Target, eukaryotic peptide chain release factor subunit 1: MAEACRFETASSSPNMDVELWRVKKLIQSLDTARGNGTSMISLIIPQNGQLSIVNKMLTEEMGTAARIKSRVNRQSVQSAISSVQQRLKLYRTVPKNGLVIFCGTIITEEGKEKLINMDFEAYRPINRSLYHCDNKFHTELLRA

Starting design, a 72-residue minibinder: MSEEEREREEFVRRVRERLAAAERRIRRARPGDKARLRARLENLDALAILGGPDEGDARVEPEFRRLARMLQ

Predicted complex (target, then binder):
Amino acid sequence: MAEACRFETASSSPNMDVELWRVKKLIQSLDTARGNGTSMISLIIPQNGQLSIVNKMLTEEMGTAARIKSRVNRQSVQSAISSVQQRLKLYRTVPKNGLVIFCGTIITEEGKEKLINMDFEAYRPINRSLYHCDNKFHTELLRA
Amino acid sequence: MSEEEREREEFVRRVRERLAAAERRIRRARPGDKARLRARLENLDALAILGGPDEGDARVEPEFRRLARMLQ
């Protein structure tokens, strides 16, 4: 019974405004996060997406990452891709609204490096895919 | 180090102490369940890192309640 991480309460109860506020605040925080190099991965698998296709794409991205010249950046990118691959192994099928994964090392306001590795089911149905591996997280499909 | 930085670090430390306690309980879970539960812990850690003291408690508490239910 492995399920994607979901925000508390998905019902149309009186707490809907609080739930939406929490989602918006999380999206804002992800949108402002920045890292060094190009190892921050944003992956969105839409509803009805196929995990096998995404796994194949990530294997190809691993091969592409091997050509990165900077050893430190190459290792960070390869580690991030591997982390995403491990997260995908927890799923048999894509969650009903789609699956969202963010993985990467950010630089906090205090200047410290912190690893972010998280997945959750989309708050609302998503019908488009997204993959980026660069210096920021991409939240555009989660907004609106 | 500023007062805001100190408060943020203390908030993250408190959350990580709760995460460590949850991890000790996870060690008794079946091997297939351990990977899933650890992913949930990583989600909570990410929420704490991204949130900070003012918003972080509201963000992490529902997820701690969910994790506690999964451990029962």
């Amino acid at each position: 019974m492995a399920e994607a991480c979901r925000f508390e309460t998905a019902s149309s109860s009186p707490n809907m405004d609080v739930e939406l506020w929490r989602v918006k605040k999380l999206i804002q925080s992800l949108d402002t996060a920045r890292g060094n190099g190009t190892s921050m991965i944003s992956l969105i698998i839409p509803q009805n997406g196929q995990l096998s296709i995404v796994n194949k794409m990530l294997t190809e991205e691993m091969g592409t990452a091997a050509r990165i010249k900077s050893r430190v950046n190459r290792q960070s990118v390869q580690s991030a891709i591997s982390s995403v691959q491990q997260r995908l192994k927890l799923y048999r099928t894509v969650p009903k609204n789609g699956l969202v994964i963010f993985c990467g090392t950010i630089i906090t306001e205090e200047g410290k490096e912190k690893l972010i590795n998280m997945d959750f089911e989309a708050y609302r149905p998503i019908n488009r895919s997204l993959y980026h591996c660069d210096n920021k997280f991409h939240t555009e499909l989660l907004r609106a | 180090m500023s007062e805001e930085e100190r408060e943020r670090e203390e908030f993250v430390r408190r959350v990580r102490e709760r995460l460590a306690a949850a991890e000790r309980r996870i060690r008794r879970a079946r091997p297939g369940d351990k990977a899933r539960l650890r992913a949930r812990l990583e989600n909570l850690d990410a929420l704490a890192i991204l949130g900070g003291p003012d918003e972080g408690d509201a963000r992490v508490e529902p997820e701690f309640r969910r994790l506690a239910r999964m451990l029962q």

The target site combined a hydrophobic patch (helical Leu26 and Leu30, strand residues Ile116 and Met118) with charged side chains, including Glu8, Arg87 and Lys114. The binder's second helix lay across it. All structures and binding effects described here were computed, not measured. Each variant was built on, and compared with, the best design so far, called the template.

## Variant 1: position 49

After p.Ile49Arg, the predicted interaction was essentially undisturbed. Binder Ile49 had rested against target Lys114 and Ile116. Arginine gave up Ile116 and brought a positive charge beside Lys114, at no evident cost in this template. The edit was not kept.

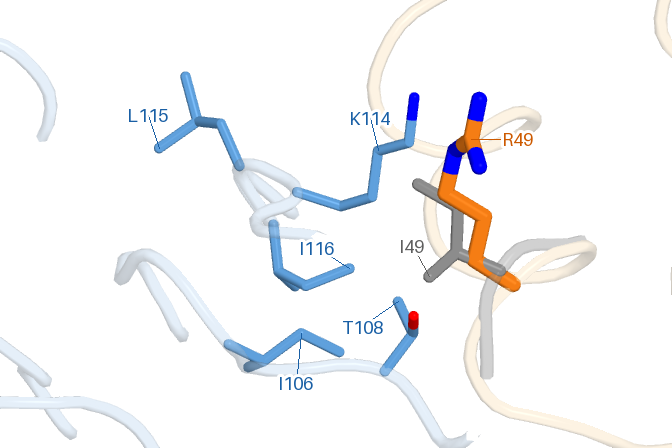
The p.Ile49Arg edit, old side chain gray and new orange, with target Lys114 and Ile116 in blue. Throughout, dashed lines are the polar contacts of just the one model drawn; the description keeps to bonds found in a majority of the models.

## Variant 2: position 20

In the p.Ala20Glu variant, the modelled interaction was preserved. Neither residue made steady contact with the target, and the template stood.

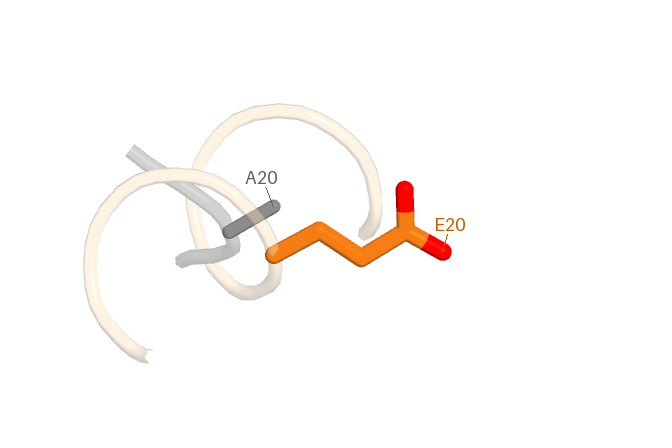
The p.Ala20Glu edit, with no target residue close enough to draw.

## Variant 3: position 46

The p.Ala46Met edit was predicted to leave the binder far less able to bind, and was dropped. Binder Ala46 had fitted against target Ile116 and Met118. With methionine, the binder could not be placed reliably, suggesting too little room for a long side chain.

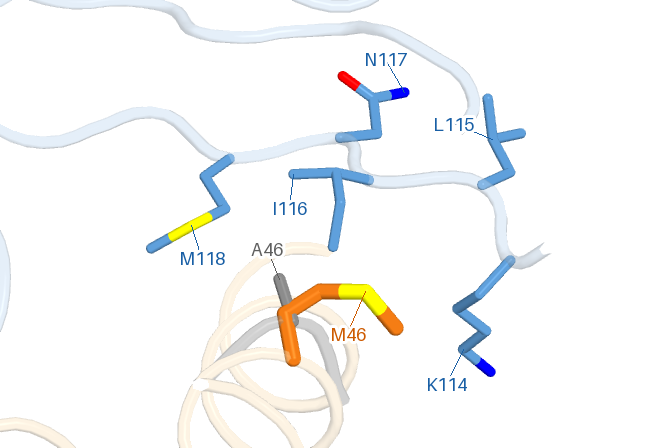
The p.Ala46Met edit beside target Ile116 and Met118.

## Variant 4: position 69

The p.Arg69Lys variant looked, in prediction, neither better nor worse than the template, which stayed. Binder residue 69 lost its salt bridge to target Glu8, but binder Arg66 formed one, perhaps compensating.

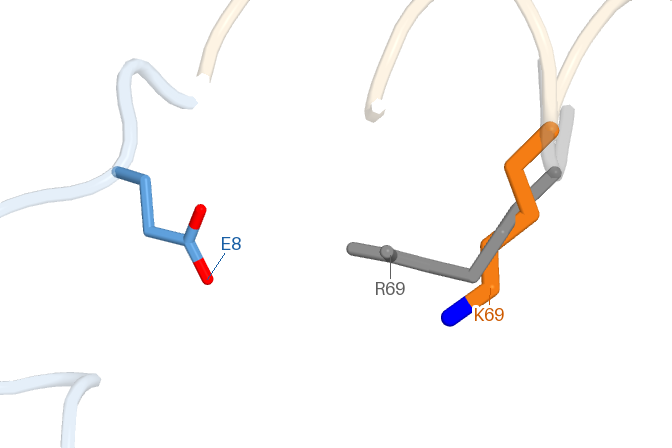
The p.Arg69Lys edit with target Glu8.

## Variant 5: position 42

With p.Glu42Ser, the binder's computed hold tightened, and this became the template. Glutamate had formed a salt bridge with target Arg87 and a hydrogen bond with target Asn117. Serine hydrogen-bonded to Arg87 and the Asn117 backbone, so a short polar group apparently suited this spot better than a longer, charged one.

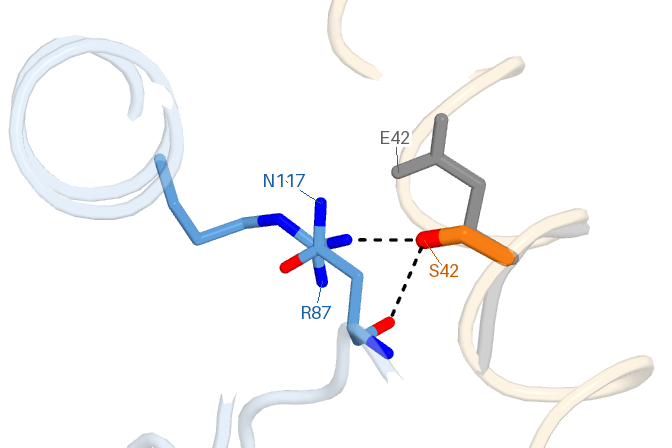
The p.Glu42Ser edit with target Arg87 and Asn117.

## Variant 6: position 59

Due to p.Arg59Lys, the predicted interaction was undermined, and arginine was retained. It had lain against target Leu26, whereas lysine only grazed target Arg22 and Leu26. Since charge was conserved, arginine's reach or shape probably mattered.

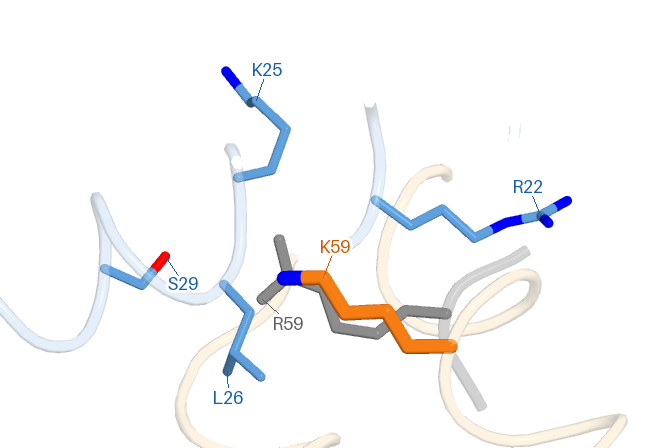
The p.Arg59Lys edit near target Arg22 and Leu26.

## Variant 7: positions 33, 40 and 47

In the variant combining p.Asp33Glu, p.Arg40Glu and p.Leu47Val, the modelled interaction was greatly strengthened, and all three were carried forward. Binder residues 33 and 40 had no steady target contact before or after. Binder Leu47 had pressed on target Leu26 and Met118, while valine merely brushed target Cys5 and Met118.

The binder shifted, bringing its Arg36 onto target Leu90, its Leu50 onto target Leu26 and its Asp57 into a salt bridge with target Lys114. Binder Arg16 also left that lysine's like charge. This reseating may explain the gain, though no single edit could be credited.

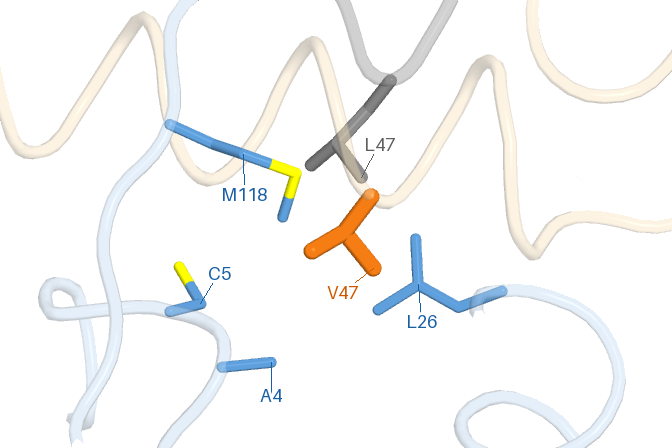
The p.Leu47Val edit with target Cys5, Leu26 and Met118.

## Variant 8: positions 18, 22, 39 and 51

The variant carrying p.Arg18Leu, p.Ala22Val, p.Ala39Leu and p.Gly51Tyr looked like a worse binder in prediction, and was set aside. The binder moved, its Leu39 reaching target Leu90 as well as Arg87. Its Tyr51 leaned on target Trp21 and Lys25 and hydrogen-bonded to target Arg22. These added contacts did not explain the decline.

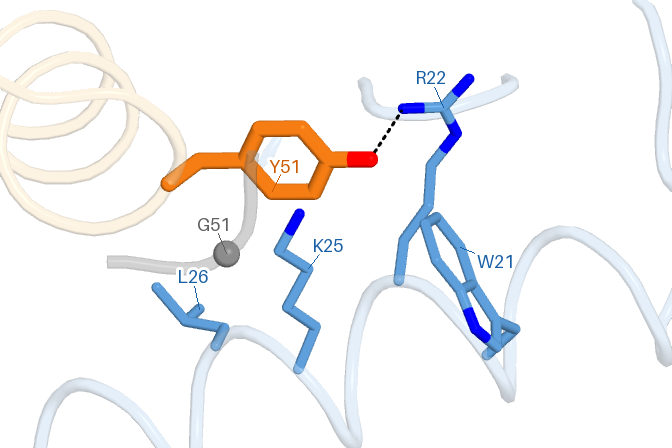
The p.Gly51Tyr edit with target Trp21, Arg22 and Lys25.

## Variant 9: positions 35, 37, 50 and 54

With p.Ala35Ser, p.Leu37Val, p.Leu50Val and p.Asp54Gly, the computed hold loosened, so the template remained. Binder Val50 kept the backbone hydrogen bond to target Ser29 but no longer packed against it, and binder Arg36 lost its packing with target Leu90. Thinner packing was a plausible cause, though no edit was isolated.

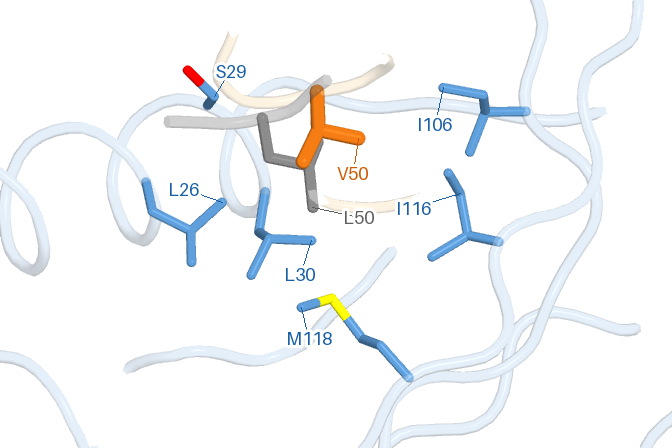
The p.Leu50Val edit among target Leu26, Ser29, Leu30 and Ile116.

## Variant 10: positions 7, 36 and 37

Due to p.Glu7Phe, p.Arg36His and p.Leu37Gly together, the predicted interaction was severely undermined, and none was kept. The binder shifted and its Phe7 met target Trp21 and Arg22, but its His36 lacked arginine's hydrogen bond to the target Leu90 backbone. Glycine may also have destabilized the second helix.

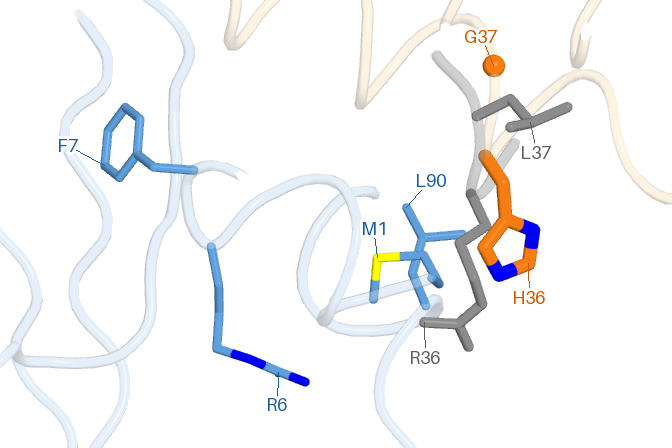
The p.Arg36His and p.Leu37Gly edits with target Phe7 and Leu90.

## Variant 11: position 65

In the p.Arg65Glu variant, the modelled interaction was preserved, leaving the template in place. By now binder Arg65 had no steady partner on the target, and glutamate found none.

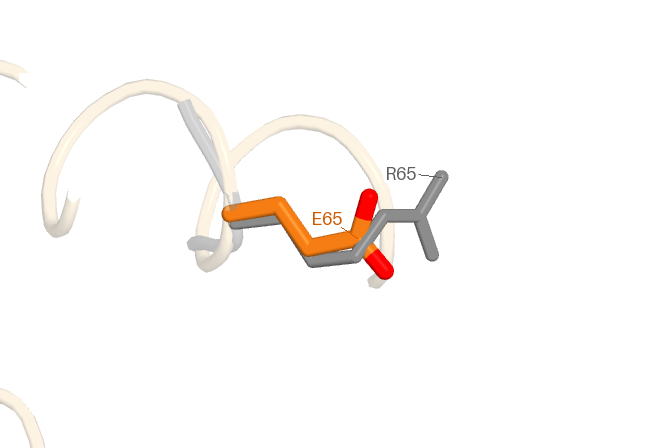
The p.Arg65Glu edit, with no target residue near enough to show.

## Variant 12: positions 49, 51 and 61

Together, p.Ile49Arg, p.Gly51Ala and p.Glu61Phe were expected to leave the binder less able to bind, and were discarded. In a shifted pose, binder Ala51 engaged target Arg22 and Leu26. However, target Lys114 lost salt bridges from binder Asp57 and Glu61 and faced binder Arg49, probably an unfavorable exchange.

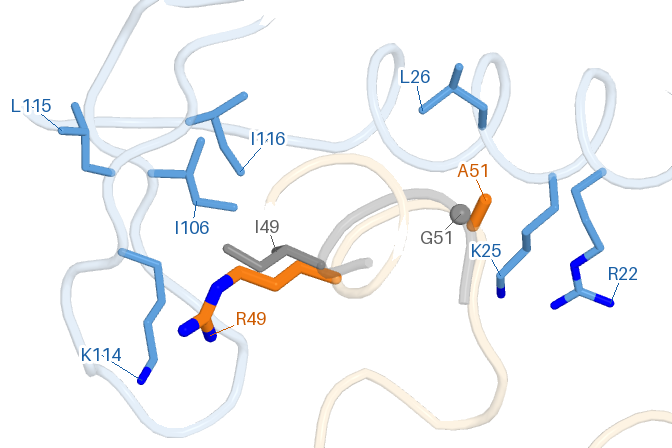
The p.Ile49Arg and p.Gly51Ala edits with target Arg22, Leu26 and Lys114.

## Variant 13: position 51

The p.Gly51Gln variant looked level with the template in predicted binding, and was not adopted. Where glycine had only skimmed the target, glutamine met target Leu26 and hydrogen-bonded to the target Arg22 backbone. The binder shifted, and the new contacts brought no clear benefit.

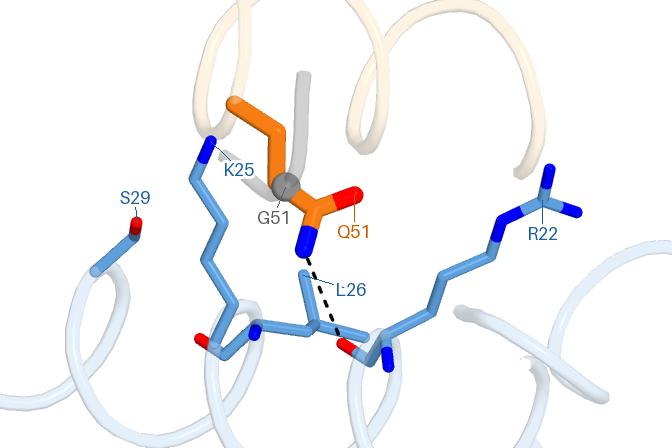
The p.Gly51Gln edit beside target Arg22 and Leu26.

## Variant 14: position 49

With p.Ile49Arg on the current template, the computed hold loosened, and isoleucine stayed. Packing against target Lys114 and Ile116 disappeared, as did binder Asp57's salt bridge to Lys114. In variant 1, arginine had still packed against Lys114 and there had been no such bridge to lose, which may explain the difference.

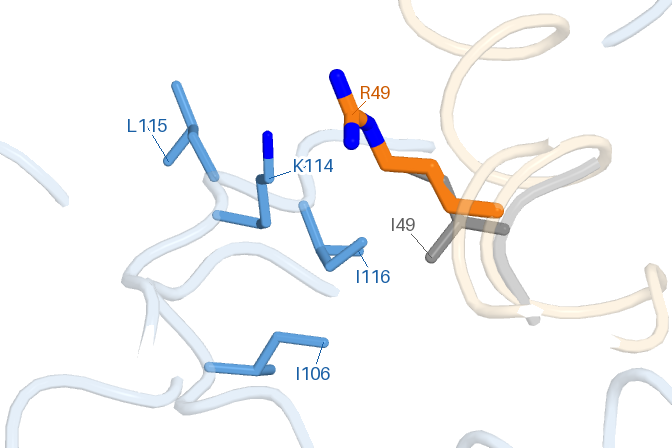
The p.Ile49Arg edit with target Ile106, Lys114 and Ile116.

## Variant 15: positions 49, 51 and 53

After p.Ile49Phe, p.Gly51Ala and p.Pro53Asp, the predicted interaction was about the same, and the template stood. Binder Phe49 kept target Lys114 while trading target Ile116 for Ile106 and Thr108. Binder Asp45 replaced Asp57 in pairing with that lysine, and binder Ala51 met target Arg22 and Leu26. Gains and losses perhaps balanced.

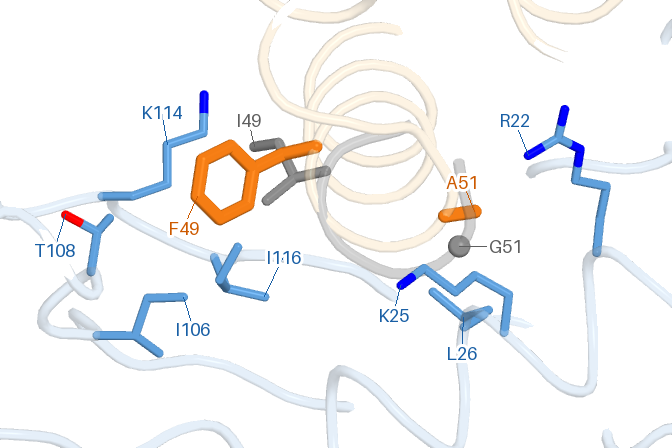
The p.Ile49Phe and p.Gly51Ala edits with target Leu26, Ile106, Thr108 and Lys114.

## Variant 16: positions 16, 51, 57 and 65

In the variant combining p.Arg16Met, p.Gly51Leu, p.Asp57Tyr and p.Arg65Glu, the modelled interaction was strengthened, making it the template. Binder Leu51 settled against target Lys25 and Leu26, while binder Tyr57 lay against target Lys114 in place of a salt bridge. Binder residues 16 and 65 made no steady target contact. Added packing, possibly along the lysines' hydrocarbon stems, may have helped, but the contributions were not separated.

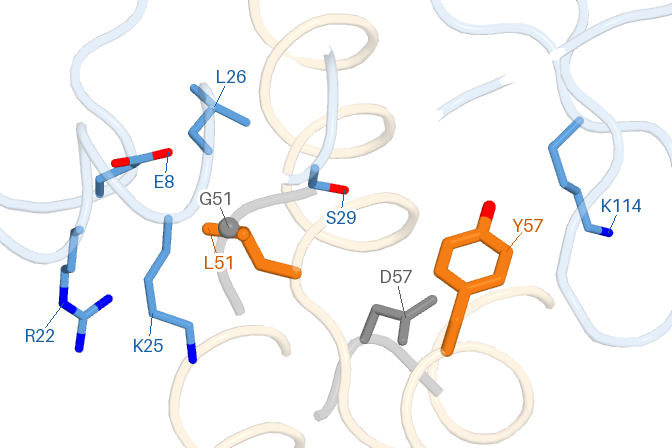
The p.Gly51Leu and p.Asp57Tyr edits with target Lys25, Leu26 and Lys114.

## Variant 17: positions 39, 46 and 47

Together, p.Ala39Trp, p.Ala46Gln and p.Val47Tyr were predicted to leave the binder far less able to bind, and were rejected. The smaller residues had nestled against target Arg87, Ile116, Met118 and Glu8. Their replacements yielded no dependable bound arrangement, consistent with crowding.

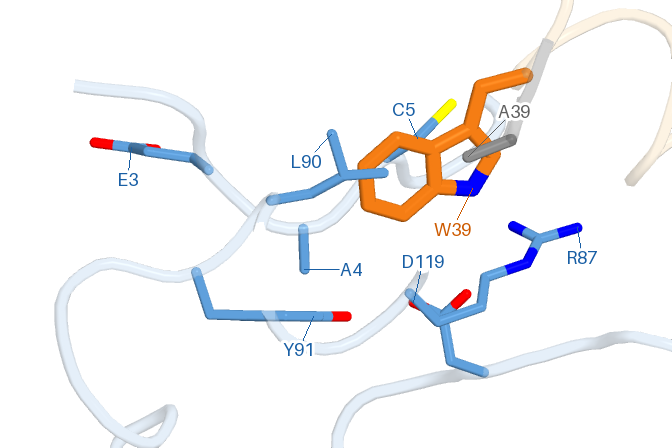
The p.Ala39Trp edit with target Arg87, Leu90 and Tyr91.

## The resulting design

The best design overall was variant 16: MSEEEREREEFVRRVMERLAAAERRIRRARPGEKARLRAELSNLDAVAILLGPDEGYARVEPEFERLARMLQ

It carried the edits of variants 5, 7 and 16, and was predicted to bind far better than the starting design, through a confidently modelled interface.

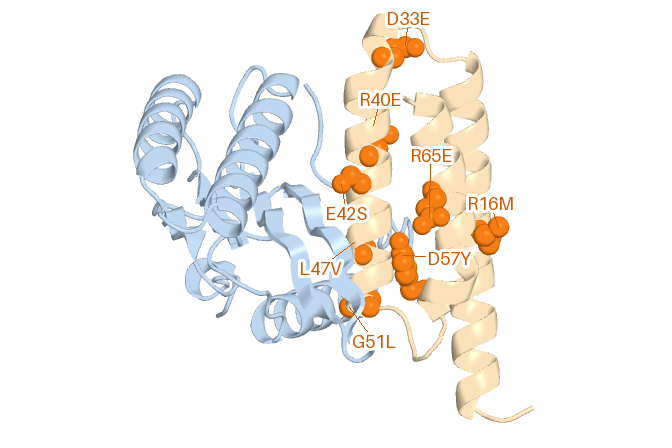
The final complex, target pale blue and binder pale orange, with side chains changed from the start as orange spheres.

## What the target wanted

The predictions favored an interface carried by the binder's second helix. Its polar anchors were a short Ser42 and Asn43, hydrogen-bonded to target Arg87 and the backbone of target Asn117 and Asp119, and Arg36, reaching the target Leu90 backbone. Small binder side chains sat at 39, 46 and 47. Larger hydrophobic ones at 49, 50 and 51 covered target Leu26, Leu30 and Ile116. From the other helices, binder Tyr57 and Glu61 offered target Lys114 an aromatic surface and an opposite charge, and binder Arg18 hydrogen-bonded to the backbone of target Phe7 and Glu8.

Single edits argued against bulk at binder position 46, lysine at 59 and, in the later pose, arginine at 49. Less certainly, because the edits came in groups, the predictions disfavored enlarging binder Ala39, shortening Leu50 or placing glycine at 37.